The target is a DUF1697 domain-containing protein from Thermoplasmata.

Target sequence: MRRGIAFIHGIGIFGYNSITKRKLLGYLESLNDDNIRIIDIYGNDNVIFEKSDDIHFATVGSKIERILSNELGREIHVTTRSMNTVKNMISKFSD

Starting minibinder sequence: SVELTEENLNEETIRRVVAMVEDKPLRDRGFEILDRFARRASKSSRRKALRLLGRVFASESAAGASEEEIFLQAAALDIFLDEDLQ

Structure prediction before any mutation:
Amino acid sequence: MRRGIAFIHGIGIFGYNSITKRKLLGYLESLNDDNIRIIDIYGNDNVIFEKSDDIHFATVGSKIERILSNELGREIHVTTRSMNTVKNMISKFSD
Amino acid sequence: SVELTEENLNEETIRRVVAMVEDKPLRDRGFEILDRFARRASKSSRRKALRLLGRVFASESAAGASEEEIFLQAAALDIFLDEDLQ
Repeated sequence: MRRGIAFIHGIGIFGYNSITKRKLLGYLESLNDDNIRIIDIYGNDNVIFEKSDDIHFATVGSKIERILSNELGREIHVTTRSMNTVKNMISKFSD
Repeated sequence: SVELTEENLNEETIRRVVAMVEDKPLRDRGFEILDRFARRASKSSRRKALRLLGRVFASESAAGASEEEIFLQAAALDIFLDEDLQ
């Protein structure tokens, strides 16, 4: 399985004290299967996951969007990055 | 005690907050400090914070950052990017 991070937009601002890591992990519990493993949440809104090679990183993001939009009753946007694209993202901010 | 403000926004303070993020017992507090600052700070201060974070993380990469540290760095940077997206 390959590791990635999902950046959830639109929950950290309003759900900071009312949405715990445990509650967010509870919403995402149904994603855990043979193809997806939810590992942890960094900050309030960055999900660490693993996926099989059978699905794309973007598919994991779309599934998270759907679940959270339904549970929270508002539009939630998610972007995903692999380890390699995370390293590239970080390098943009180094001088 | 660490509190990130526009007045103490410098590399030393950023390194202290990053150390909290990278220390599992203090991690949630470290992210809370960054998130609270990003919500209140001016656009220029958020850009300065982002640049300081990048500088600190570059030095950690030279020292051999772990996978966990790389994902923590990404999560920290995203706090400031989320507010800058259209």

All structures and binding effects described here are predicted by computation, not measured in a laboratory.

## Design 1

Together, the binder substitutions F31Y, E68R, L77K and E83A are predicted to be very harmful. No reliable bound arrangement emerges. L77, on the binder's fourth helix, normally rests against target M89, I90 and F93, so placing a charged lysine among these nonpolar residues is a plausible cause.

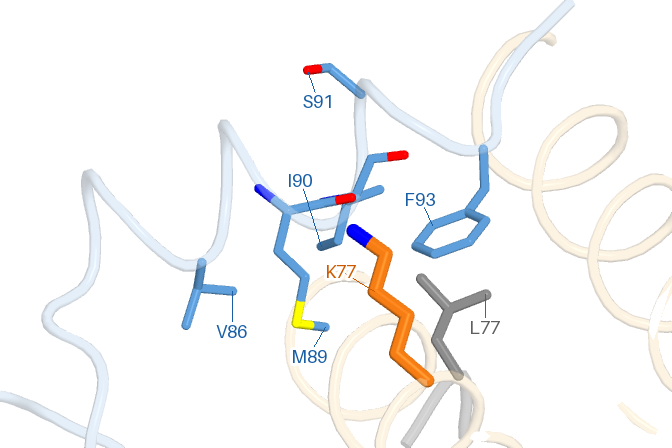
L77K overlaid on the earlier pose near target M89, I90 and F93, with the old side chain gray, the new one orange and target residues blue. Only one of the repeated predictions is pictured each time, with dashes for its possible hydrogen bonds; the discussion ignores those that don't recur across predictions.

## Design 2

E32M, L72Y, L81K and D82N have a strongly negative predicted effect. M32 reaches target F14, and Y72 keeps the contact with target Y42. K81 gives up nonpolar packing on target F93 for a hydrogen bond to target H9, which N82 no longer binds. The new contacts apparently fail to offset the losses.

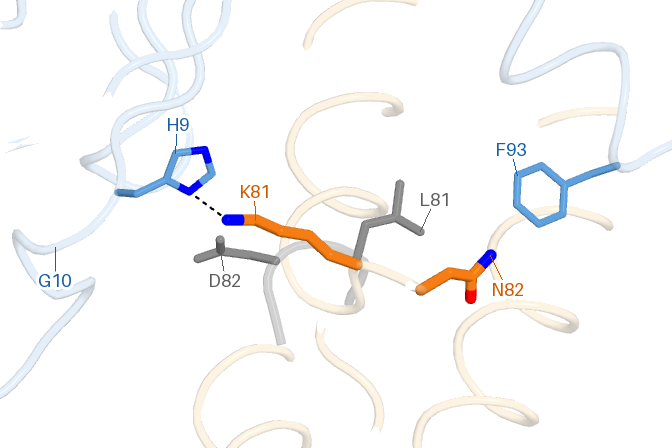
L81K and D82N beside target H9, G10 and F93.

## Design 3

The pair D28S and A74G is predicted to be harmful. Binder D28 only grazes target K21, but A74 sits against target F7 and V86. Glycine removes that methyl group and tends to destabilize helices, either of which could matter.

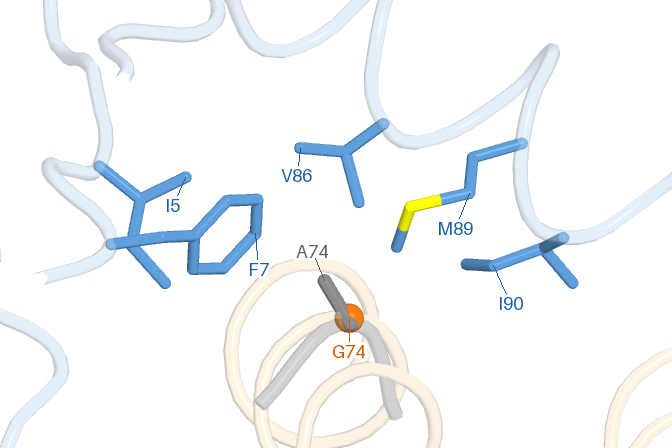
A74G near target F7, V86, M89 and I90.

## Design 4

For G54V with F71T, the predicted effect is strongly negative. The binder's placement becomes uncertain. Its F71 had filled a largely nonpolar pocket including target I5, Y42, I48 and M83, where threonine is probably too small and polar. Valine also adds bulk where the third helix skims target F93 and S94.

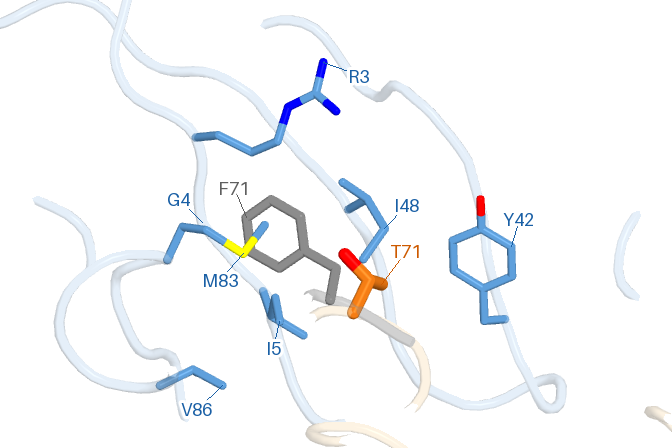
F71T among target I5, Y42, I48 and M83.

## Design 5

G54A and E67R are predicted to be very harmful. Again the complex has no dependable model. Binder E67 had formed a salt bridge with target R3, which arginine would turn into repulsion. Even alanine may also crowd position 54.

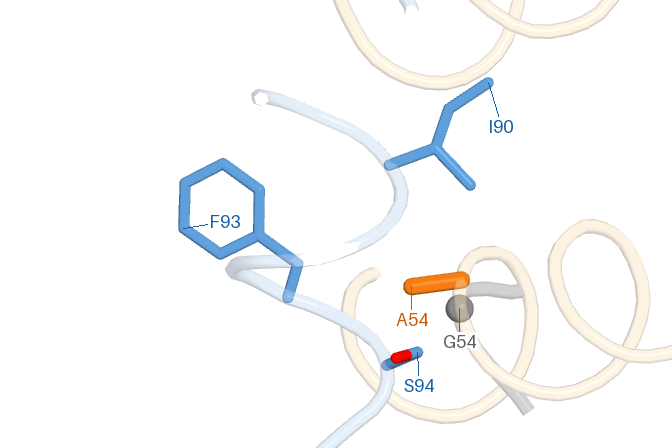
G54A next to target I90, F93 and S94.

## Design 6

Combining F71W, L72F, L81R and E83P is predicted to be harmless, with no clear gain. W71 occupies much the same pocket, F72 still meets target Y42, and R81 trades target F93 for a hydrogen bond to H9. That trade resembles the one in design 2, so it need not be costly. The starting sequence remains the working design.

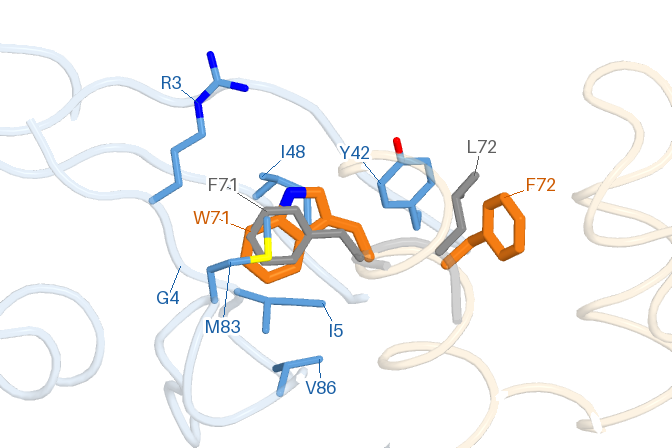
F71W and L72F by target I5, Y42, I48 and M83.

## Design 7

The predicted effect of L50Q and R51W is negative. On the third helix, Q50 still touches target F93, but a polar amide probably suits that ring less than leucine does. W51 hardly reaches the ring, and binder L77 loses target M89 and I90.

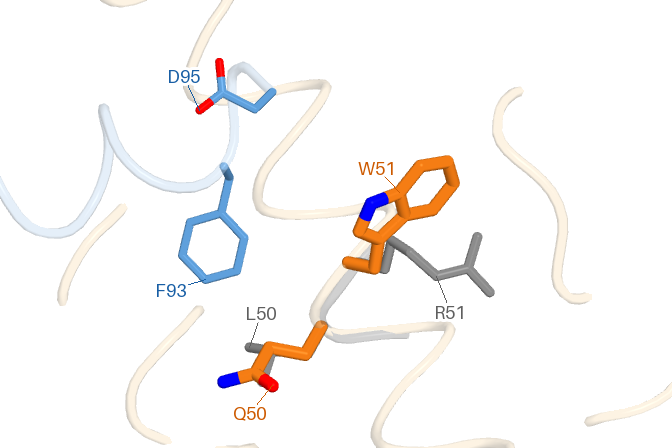
L50Q and R51W near target F93 and D95.

## Design 8

G54V, A58L, L72M and L77V are predicted to do great harm. No trustworthy pose is found. Larger side chains at 54 and 58 may push the binder off target S94, while V77 shortens a nonpolar contact. Every design that enlarges G54 has fared this way, though always with other substitutions present.

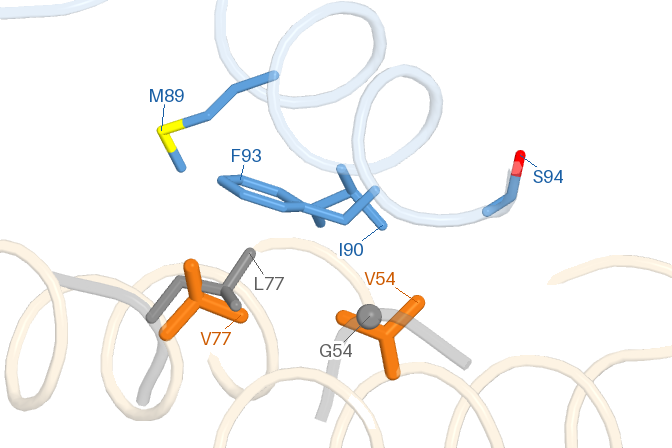
L77V and G54V facing target M89, I90, F93 and S94.

## Design 9

With F71Y and A75Q, the predicted effect is strongly negative. The binding geometry is left unresolved. Tyrosine may bury an unpartnered hydroxyl in the pocket, and glutamine may not fit where binder A75 lay against target N46.

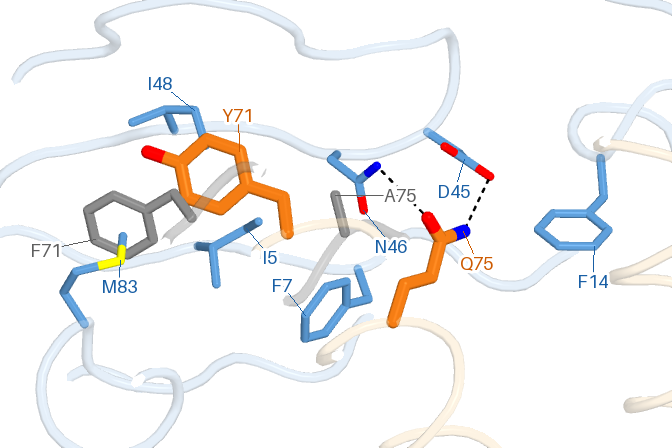
F71Y and A75Q near target I5, F7, N46 and I48.

## Design 10

S61A with F71L is predicted to be helpful. L71 keeps target R3, I5, Y42, I48 and M83 while releasing G4 and V86, so the pocket seems not to need an aromatic ring. Position 61 has no lasting target contact, though alanine may stabilize the third helix. The contacts alone do not explain the gain. Both substitutions enter the working design.

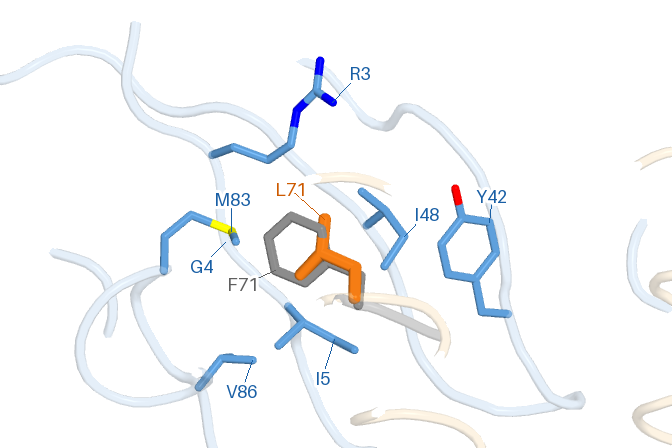
F71L among target R3, I5, Y42, I48 and M83.

## Design 11

L72A and A74V are predicted to be harmful. V74 extends beyond target V86 to F7 and M89, while A72 still touches target Y42, now joined by binder R27. Binder L77 loses target I90, but the contacts offer no clear reason for the decline.

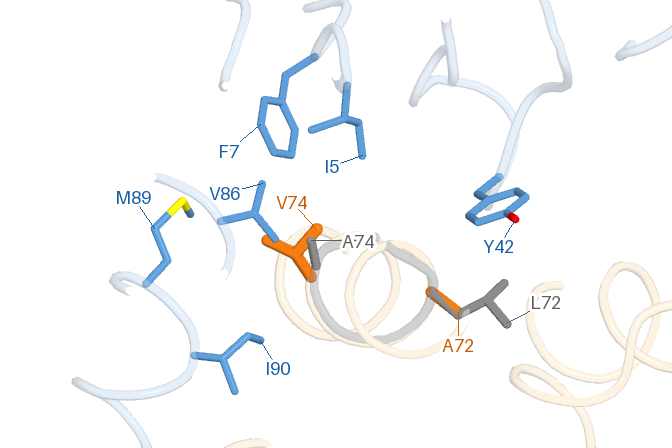
A74V and L72A near target F7, Y42, V86 and M89.

## Design 12

I70Y and D78N have a positive predicted effect. The broader Y70 adds target V86 and I90 to its contacts with M83 and K87. N78 stays on target F7, removes a negative charge near target D45 and hydrogen-bonds to target N46. Better coverage and less repulsion may both contribute, and the working design takes both substitutions.

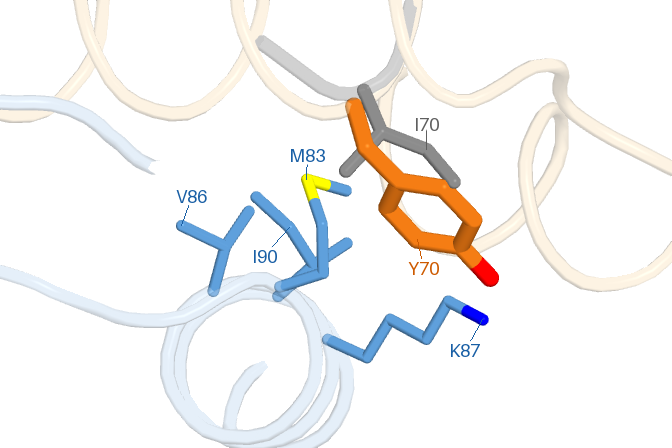
I70Y against target M83, V86, K87 and I90.

## Design 13

The pair L71R and A74L is predicted to be very harmful. The binder shifts, and R71 loses target I5 and M83 while bringing its positive charge close to target R3. L74 reaches target I5, but its bulk may add to the displacement.

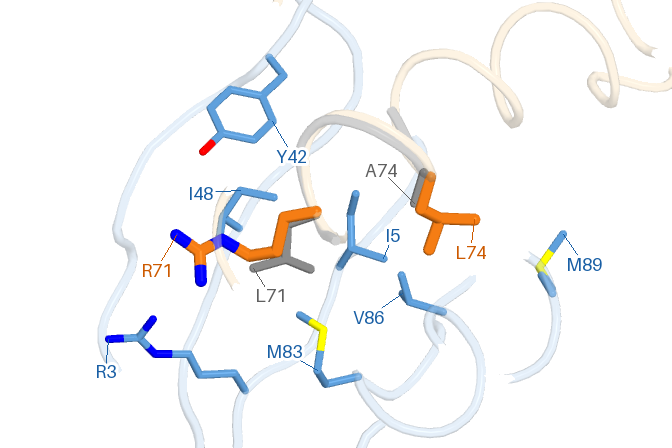
L71R and A74L near target R3, I5, Y42 and V86.

## Design 14

I79V and D84E are predicted to be harmless, leaving the result essentially unchanged. Position 79 makes no sustained target contact. In the binder's tail, E84 loses the hydrogen bond that aspartate made to the backbone of target G10, suggesting that this bond matters little. Neither substitution is kept.

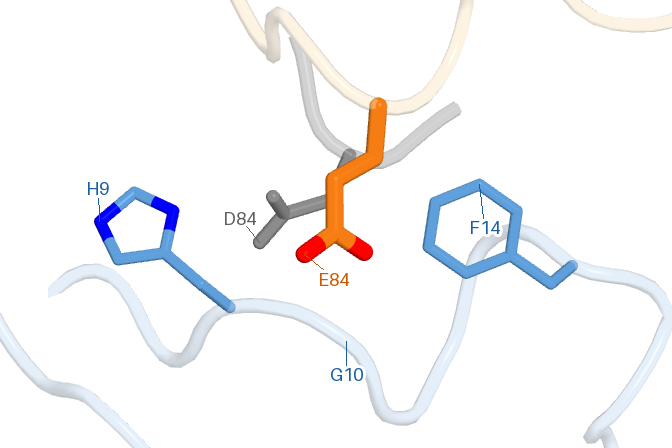
D84E beside target H9, G10 and F14.

## Design 15

S42K, L72A, Q73M and A74V together are predicted to be helpful. V74 packs against target I5, V86, M89 and I90, and M73 gives I90 a less polar neighbor than glutamine. A72 largely withdraws from target Y42, which gains a hydrogen bond from binder R27. Binder K42 makes no stable contact.

L72A and A74V were unfavorable in design 11, so the outcome seems to depend on their companions, here including Y70 and N78. All four join the working design.

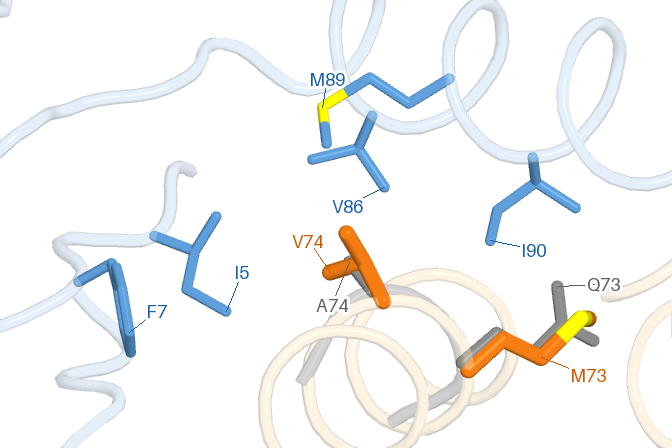
A74V and Q73M near target I5, V86, M89 and I90.

## Design 16

For R27E and R39D, the predicted effect is strongly negative. On the second helix, E27 loses arginine's packing and hydrogen bond with target Y42 and sits near the like-charged target D40. The binder shifts, and its L53 and F57 leave target F93. Binder R39 had only brushed target G12, making position 27 the likelier cause.

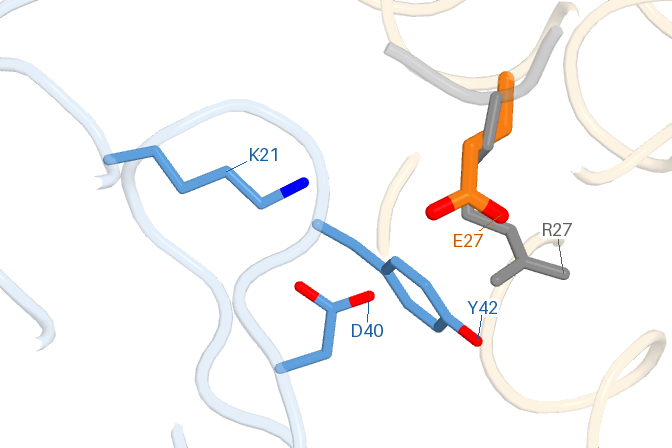
R27E near target K21, D40 and Y42.

## What the predictions favor

Design 15 is the best overall, with a confidently modelled interface and a large predicted improvement over the start. It carries S42K, S61A, I70Y, F71L, L72A, Q73M, A74V and D78N.

Final sequence: SVELTEENLNEETIRRVVAMVEDKPLRDRGFEILDRFARRAKKSSRRKALRLLGRVFASEAAAGASEEEYLAMVAALNIFLDEDLQ

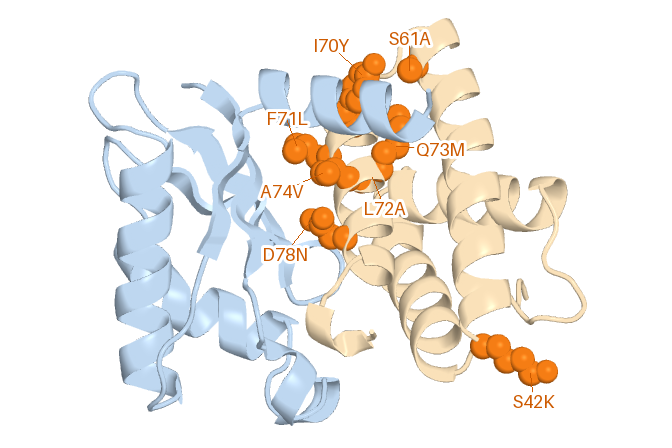
The final complex, with the target pale blue, the binder pale orange and side chains that differ from the start as orange spheres.

Because substitutions always came in groups, preferences at single positions are inferences. The predictions favor a nonpolar face on the binder's fourth helix. Leucine at 71 suits the pocket around target I5, Y42, I48 and M83, where phenylalanine and tryptophan also fit. Y70, M73 and V74 together cover the target helix around I90, while L77, L50, L53 and F57 gather around target F93.

Where the binder approaches target S94 and N46, small residues are favored: G54, A58 and A75. Polar partners belong around the edges, with neutral N78 bonding to target N46, and R27 bonding to target Y42 as F31 packs against it.

The changes to avoid are charged or hydroxyl-bearing side chains at 71, lysine or valine at 77, glycine or leucine at 74, and added bulk at 54. The predictions also disfavor positive charge beside target R3 and added negative charge beside target D40.